# Fitting a nanobody to a helical face of a polyketide cyclase

A helix that mixes exposed nonpolar side chains with charged ones poses a chemical problem: a binder must cover the greasy surface without stranding the charges away from water. This site offered such a face, on an actinomycete protein of the polyketide cyclase / dehydrase and lipid transport family. Every structure and outcome here was computed, with effects on binding inferred from models of the complex and never measured.

Target sequence: MTALDLADDTFVVAPPKVLAKRLGEQAFWRKCWPQVSLDSYQDRGLEGRRWYVNGEVTGSAELWLEPYGDGTVVHLFLRADPAPDKAKPRTVDKLRKRYTIALKDAVVGLKLELEAGRPPGVGRKG

Starting nanobody: QVQLVESGGGLVQAGGSLRLSCAASGSTVSDYSFGWYRQAPGKERELVAAILRYLPKRYYADSVKGRFTISRDNAKNTVYLQMNSLKPEDTAVYYCAAVDYETLEFYWGQGTQVTVSS

Predicted complex (target, then binder):
């Protein structure tokens, strides 16, 4: 069991194709978690993606895209450990909180951008 | 839950400035992400600017970069949109929206009209 074991499930009114593209971009992750790098090792297309994570914490991240109604549930996971000298409980709690908050914040940013002209229940144009 | 009231719209000549306010009640603005949106007649609503709860990066539509600034004043529980160098193309109803991080629901204000005359 890793010190950081995070999951974020966020519904976004956008098709899986759009989300797979945006969440596959390095620029998204540099803004979300600037203290780590994500190296893709499996591209599952519309189903998601897996990465190795290196830096302030080391481990893996995963994206799973679940089509749902008029949008997609974006499932994001981080399973990683800090270096042993940074593994004290209080330090781990601060890391967990920071990574959790940043991840939710970044996905809410996608909601703001992608849902701008679409109230819930309105189909995609085109 | 959170209620939003926009103000500061009006009629202004091209090249002028306006400051829109989005006053929040029922909750603290520091707990939400905010977007300013606009909808011109016959067009879809579009995101103009956004400010996130945690991450420092602000978003601006390309059409307003360098002219508009979004900000948050926690003491006044208000989010602002400073609009400078206004153009007739900026004419629209401007809406403030907040995203709740627990429910992920959008909360919308009623909108404020901005009209830019030549």
């Amino acid at each position: 069991m890793t010190a950081l074991d995070l999951a974020d499930d966020t519904f976004v009114v956008a098709p899986p194709k759009v989300l797979a593209k945006r969440l596959g971009e390095q620029a998204f992750w540099r803004k979300c978690w600037p203290q780590v790098s994500l190296d893709s090792y499996q591209d599952r297309g519309l189903e998601g993606r897996r990465w190795y994570v290196n830096g302030e914490v080391t481990g893996s991240a995963e994206l799973w895209l679940e089509p749902y109604g008029d949008g997609t549930v974006v499932h994001l996971f981080l399973r990683a450990d800090p270096a042993p000298d940074k593994a004290k409980p209080r330090t781990v709690d601060k890391l967990r909180k920071r990574y959790t908050i940043a991840l939710k914040d970044a996905v809410v940013g996608l909601k703001l951008e992608l849902e701008a002209g679409r109230p819930p229940g309105v189909g995609r144009k085109g | 839950q959170v209620q939003l009231v926009e103000s500061g719209g009006g009629l202004v000549q091209a090249g002028g400035s306006l400051r829109l306010s989005c006053a929040a009640s029922g909750s603290t603005v520091s707990d939400y992400s905010f977007g300013w949106y606009r909808q011109a007649p016959g067009k879809e609503r579009e995101l103009v600017a956004a400010i996130l709860r945690y991450l420092p990066k602000r978003y601006y539509a390309d059409s307003v970069k360098g002219r508009f600034t979004i900000s948050r004043d926690n003491a006044k529980n208000t989010v602002y949109l400073q609009m400078n160098s206004l153009k007739p193309e900026d004419t629209a109803v401007y809406y403030c929206a907040a995203v709740d991080y627990e429910t992920l629901e959008f909360y919308w204000g009623q909108g404020t009209q901005v009209t830019v005359s030549s």

Numbering is sequential along each chain and follows no antibody scheme. The target's helix presented nonpolar I101, V108 and L112 among charged K104, D105 and K111. In the starting model, the binder's CDR2 gathered around target D105, CDR3 lay along the helix, and framework Y37 and L47 met its far end. Each mutant was made from the running best and compared with it.

## The middle of the helix and CDR2

V99A, in the binder's CDR3, caused a large fall in predicted affinity. Valine had rested against target V108 and L112, whereas the alanine mutant could not be placed reliably on the target. Its contacts were therefore uncertain, but removing two methyl groups probably left this nonpolar patch poorly covered.

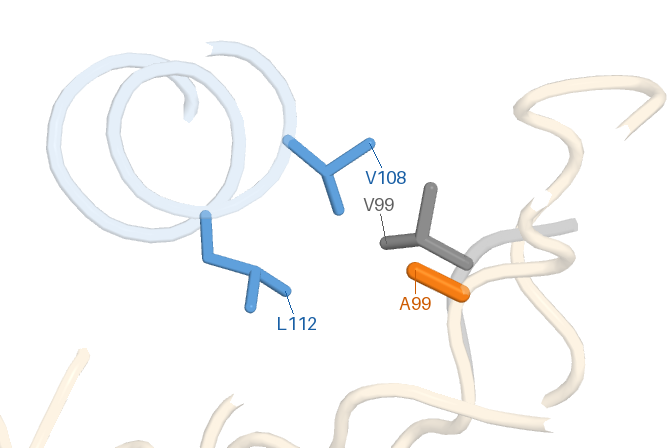
Binder mutation V99A beside target V108 and L112, with the old side chain in gray, the new one in orange and target residues in blue. Dashes in these pictures mark polar contacts in a single prediction; some don't hold up in repeat predictions, and the text doesn't count them.

With L52M/E102D, predicted binding was stronger, and this mutant became the running best. The CDR2 leucine had reached only target D105, while methionine extended to V108, G109 and L112 as well. Nearby, binder K57 gained a hydrogen bond to the backbone of target K31, and binder R53 lost its backbone bond to D105. CDR3 position 102 had no lasting contact in either form. A flexible nonpolar chain lying along the helix is the likelier explanation, although the mutations were not separated.

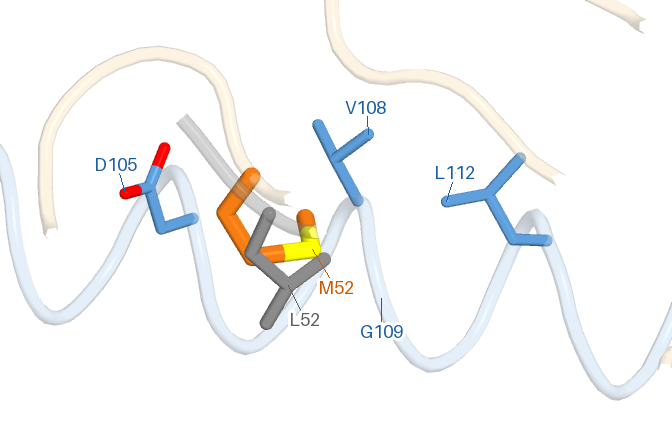
Binder mutation L52M with target D105, V108, G109 and L112.

Y54H/E105Y brought a predicted loss. In CDR2, histidine kept tyrosine's contacts with target I101 and D105, including the backbone hydrogen bond. In CDR3, the new tyrosine touched target R124, where glutamate had had no regular partner. These contacts did not explain the loss, though a smaller, more polar ring may cover isoleucine less well.

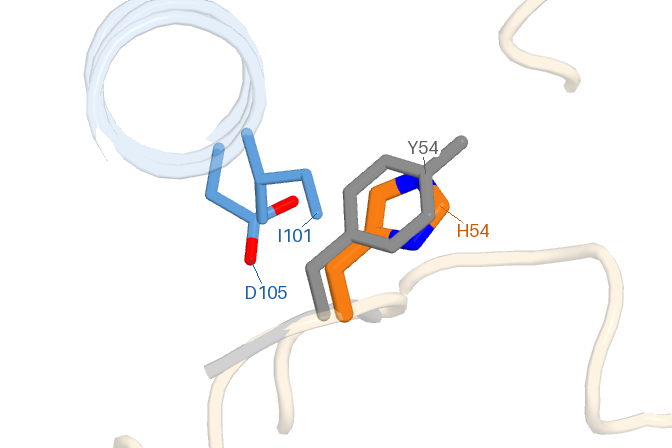
Binder mutation Y54H with target I101 and D105.

The modelled interface deteriorated sharply with M52G/R53G. Glycine at binder position 52 gave up methionine's reach along the helix and only grazed target D105. Glycine at 53 made a backbone hydrogen bond to that aspartate, which arginine had scarcely contacted. The new bond evidently could not make up for the lost packing, the looseness of adjacent glycines, or both.

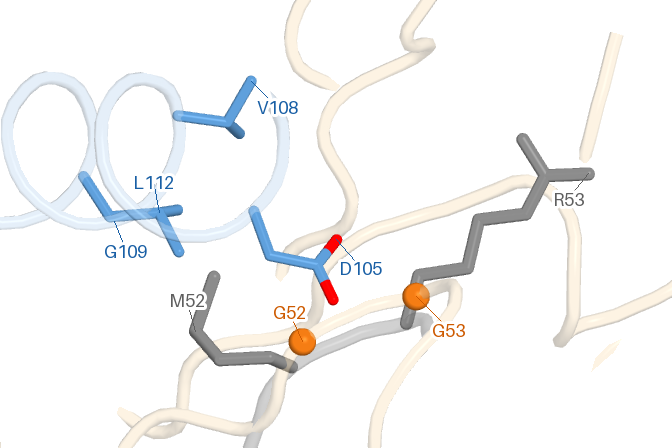
Binder mutations M52G/R53G with target D105, V108, G109 and L112.

Y54F left predicted affinity essentially unchanged, and the running best kept its tyrosine. Phenylalanine lay against target I101 and D105 in the same way and preserved the hydrogen bond to D105, which came from the binder's backbone. The hydroxyl thus appeared dispensable.

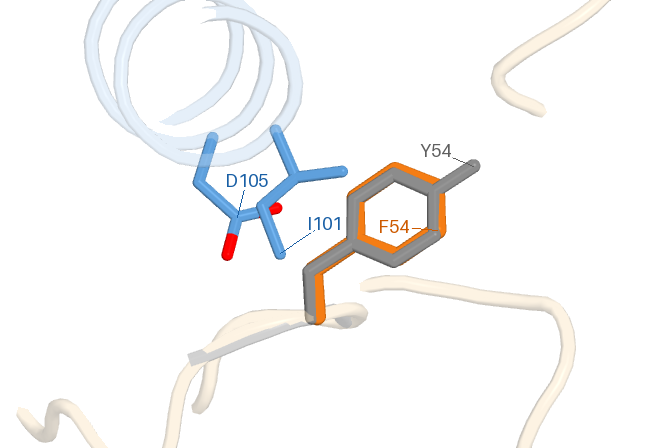
Binder mutation Y54F with target I101 and D105.

Predicted binding was much weaker with M52I. Isoleucine retained the contact with target D105 but missed V108, G109 and L112, and binder L104 came away from target F11. Because this mutation stood alone, it showed that nonpolar character was not enough at position 52. A shorter chain that branches near the backbone probably cannot follow methionine's path.

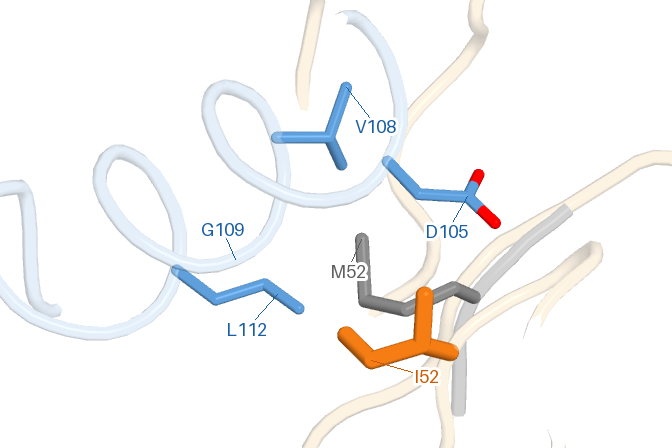
Binder mutation M52I with target D105, V108, G109 and L112.

Y54T/Y59R lowered predicted affinity. Threonine still touched target I101 and hydrogen-bonded to D105, but lacked the ring that had lain against that aspartate. Arginine, also in CDR2, reached target G109 from a position with no consistent contact before. Losing the broad aromatic surface may have been the cost, though the arginine could have contributed.

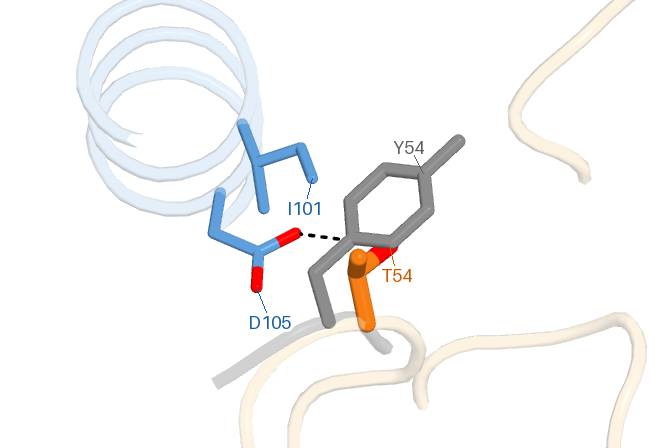
Binder mutation Y54T with target I101 and D105.

P56G produced a predicted gain and was carried into the running best. The CDR2 proline had made no stable contact, and glycine merely brushed target D105. The new interactions arose elsewhere: framework R45 hydrogen-bonded to the backbone of target R118 and settled against R118 and P119. Freeing the loop from proline's rigid ring may have let the whole nanobody seat differently.

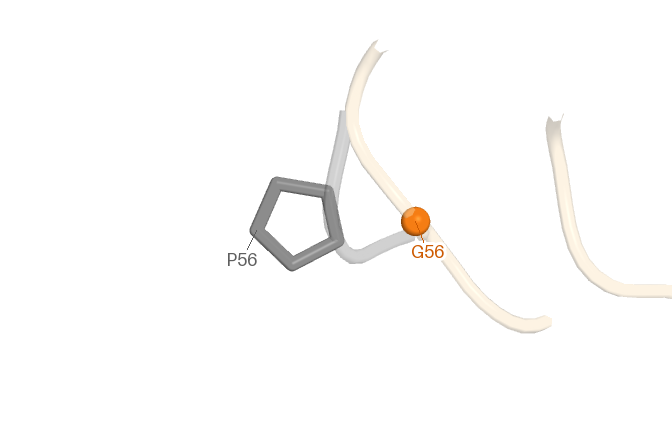
Binder mutation P56G, with no target residue close enough to be drawn.

## CDR1 facing the helix

S33Y/A50M led to a large predicted loss. Serine in CDR1 had only skimmed target D105, V108 and L112, and alanine in CDR2 had skimmed L112. Tyrosine now hydrogen-bonded to D105 and pressed against it and V108, while methionine met L112. However, the nanobody shifted: its R45 lost hydrogen bonds to the backbone of target A116 and R118, and its K65 approached the like-charged target K31. The added bulk seems to have pushed the partners out of register.

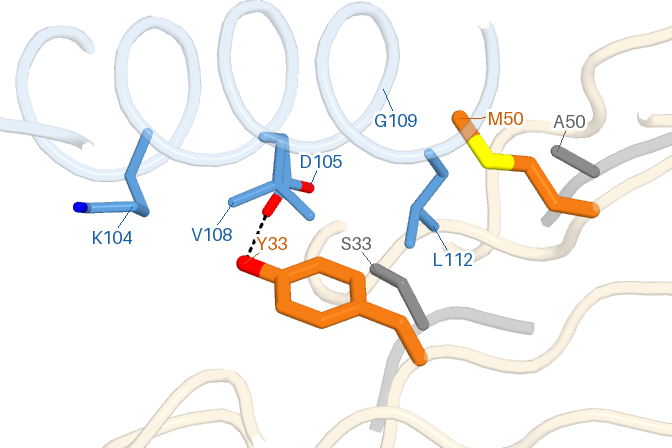
Binder mutations S33Y/A50M with target K104, D105, V108, G109 and L112.

S33V also made the modelled interface deteriorate greatly. Valine made firmer contact with target V108 and L112 than serine had, yet binder R45 again lost its bonds to target A116 and R118. Taken with the preceding mutant, this suggested little spare room at position 33, where even a nonpolar addition could disturb distant contacts.

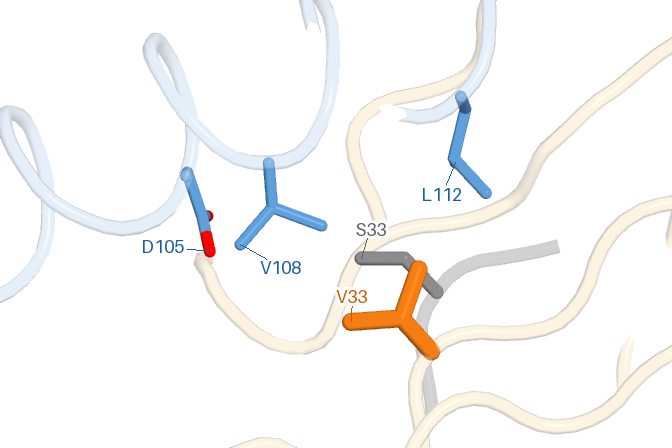
Binder mutation S33V with target D105, V108 and L112.

## CDR3 along the helix

Predicted affinity fell with Y101D. The binder's tyrosine had lain against target K104 and V108 and hydrogen-bonded to D105. Aspartate still touched the first two but replaced the bond with a negative charge beside D105, and binder R45 lost its hold on target R118 and P119. Repulsion between the carboxylates plausibly outweighed any attraction to the lysine.

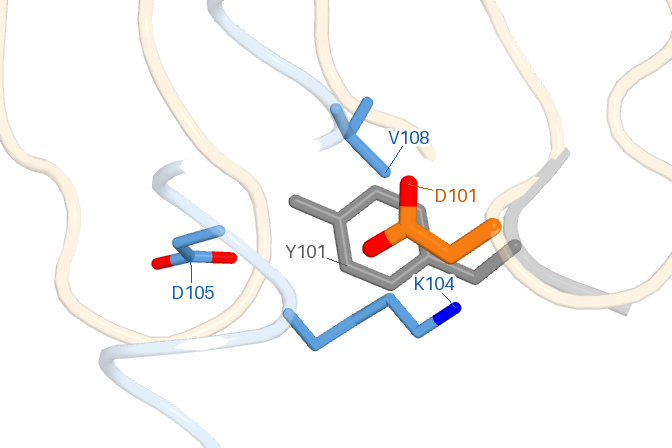
Binder mutation Y101D with target K104, D105 and V108.

R53Y/F106Y made no appreciable difference to predicted binding and was not retained. Binder position 53 stayed at the fringe of target D105. At 106, phenylalanine had contacted target K111, L112 and E115, while tyrosine touched L112 and G117 and hydrogen-bonded to E115. The nanobody shifted, bringing its Y37, R45 and W108 to target G117 as R45 left R118. One set of contacts appeared to substitute for another.

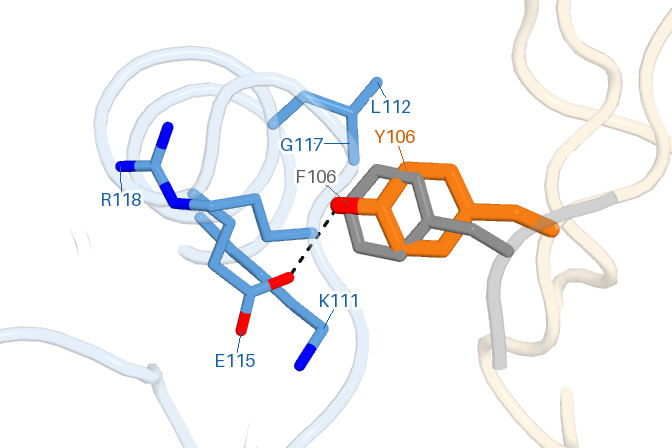
Binder mutation F106Y with target K111, L112, E115, G117 and R118.

For Y101I/F106L, the predicted loss was severe. Isoleucine stayed against target K104 and V108 but could not hydrogen-bond to D105. Leucine kept contact with target K111 and E115 but no longer reached L112. Both CDR3 rings were removed together, so the loss could not be assigned to either, though uncovering L112 was a plausible part of it.

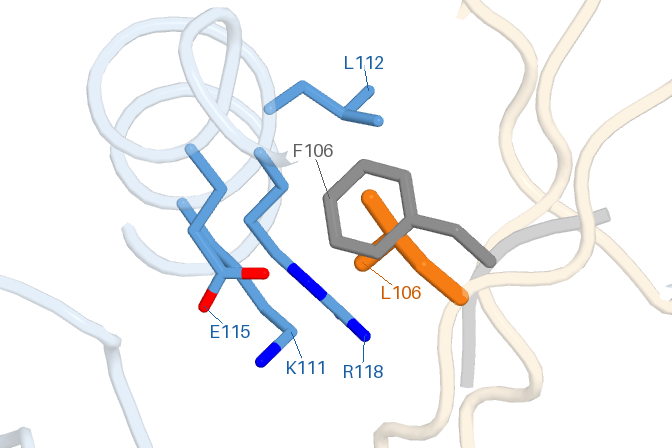
Binder mutation F106L with target K111, L112, E115 and R118.

Y101N/Y107G weakened predicted binding. Asparagine preserved tyrosine's contacts with target K104 and V108 and its hydrogen bond to D105. Binder position 107 had no regular target partner before or after, though binder E105 lost a contact it had by then formed with target R124. The contacts offered little explanation, and glycine may have loosened CDR3.

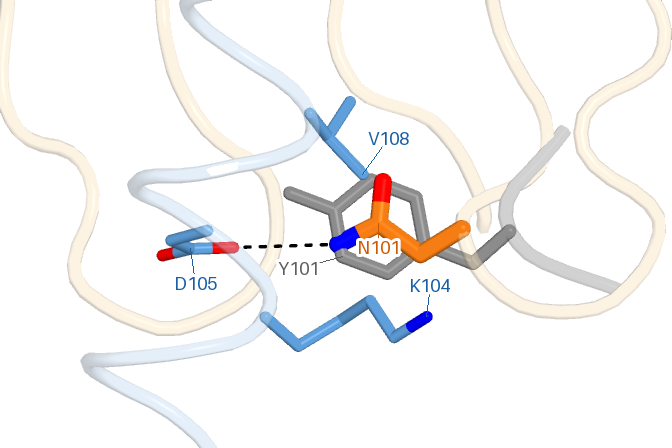
Binder mutation Y101N with target K104, D105 and V108.

Predicted affinity held about level with Y59L/Y101S, leaving the running best unchanged. Binder Y59 had come to rest against target K31, whereas leucine only brushed G109. Serine at 101 touched target K104 but gave up V108 and the bond to D105. Unless the leucine compensated, neither the ring nor that hydrogen bond was essential, which cautions against reading too much into either in the earlier mutants.

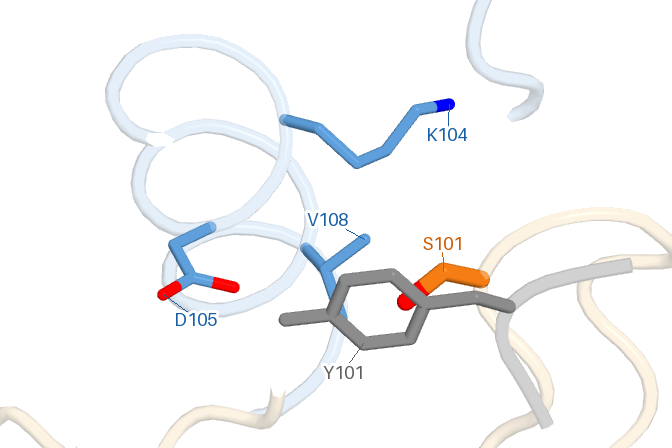
Binder mutation Y101S with target K104, D105 and V108.

## Around target V108 and its neighbours

M52Y/E105Y yielded neither a clear predicted gain nor a loss, and was set aside. Tyrosine at binder position 52 kept methionine's contacts with target D105, G109 and L112, missing only V108. The other new tyrosine lost glutamate's contact with target R124, while binder Y59 picked up target E113. Reach along the helix may explain why tyrosine was tolerated at 52 when isoleucine was not.

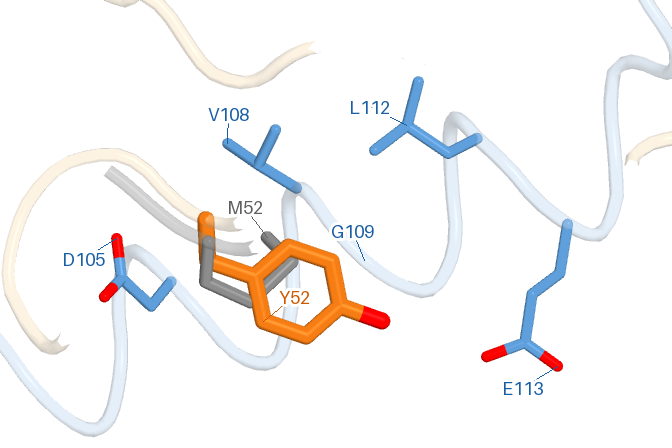
Binder mutation M52Y with target D105, V108, G109, L112 and E113.

The modelled interface improved with R53K/V99F, which became the running best. Lysine, like arginine, hardly engaged target D105. Phenylalanine kept valine's contacts with target V108 and L112 and added K111, whose long hydrocarbon stem can lie against a ring. Binder R45 moved its hydrogen bond from the backbone of target R118 to that of G117, and binder W108 also met G117. Fuller coverage at position 99 would fit the earlier loss with alanine, but phenylalanine was never tested alone.

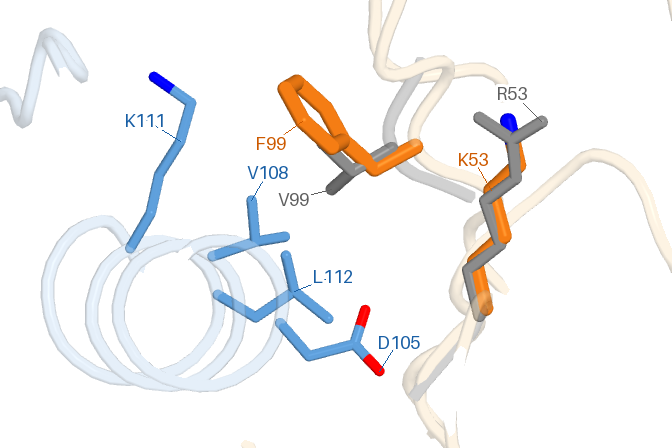
Binder mutations R53K/V99F with target D105, V108, K111 and L112.

Y101R drove predicted affinity steeply down. Arginine kept the contact with target V108, formed a salt bridge with D8 and hydrogen-bonded to T10. It also abandoned tyrosine's bond to target D105 and placed a positive charge near K104, while binder R45 lost its bond to target G117. With the aspartate result, this suggested that either charge meets a repelling neighbour here, which even a new salt bridge did not offset.

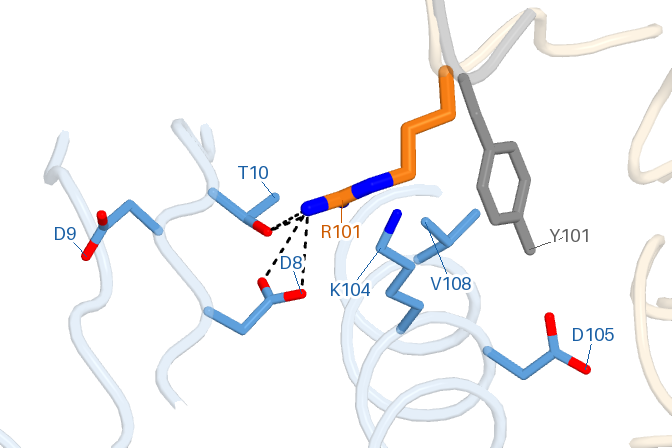
Binder mutation Y101R with target D8, D9, T10, K104, D105 and V108.

## The assembled interface

The best design overall carried L52M/R53K/P56G/V99F/E102D. Its predicted binding was far stronger than that of the starting nanobody, and its interface was modelled with confidence.

Final nanobody: QVQLVESGGGLVQAGGSLRLSCAASGSTVSDYSFGWYRQAPGKERELVAAIMKYLGKRYYADSVKGRFTISRDNAKNTVYLQMNSLKPEDTAVYYCAAFDYDTLEFYWGQGTQVTVSS

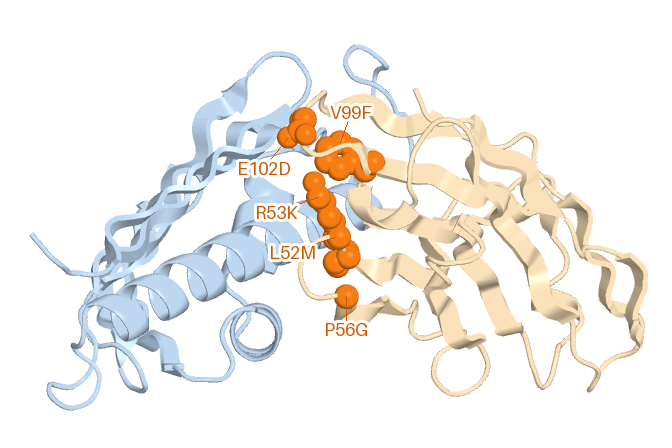
The whole final complex, with the target in pale blue, the binder in pale orange and side chains that differ from the start as orange spheres.

## What the target asks of a binder

The predictions favored broad nonpolar coverage of target V108, G109, L112 and the stem of K111. On the binder, that meant a side chain with reach at 52, methionine or perhaps tyrosine, and a substantial hydrophobic one at 99, where the best design had phenylalanine. An aromatic ring at 106 also looked preferable, although it was only changed alongside other mutations.

Around target I101 and D105, the models favored tyrosine or phenylalanine at binder position 54, backbone hydrogen bonds from 54 and 55 to the aspartate, and glycine over proline at 56. Binder position 101 was best left uncharged, and tyrosine served well without being clearly required. At the edges of the final model, binder residues 57 to 59 met target K31, while framework Y37, R45, L47 and W108 held the end of the helix and the loop through G117.

The predictions argued against enlarging binder S33, shrinking position 99, placing glycine or a short branched side chain at 52, and putting either charge at 101, between target K104 and D105. An added contact was not enough by itself to raise predicted affinity, particularly when the framework lost its hold on the target's loop.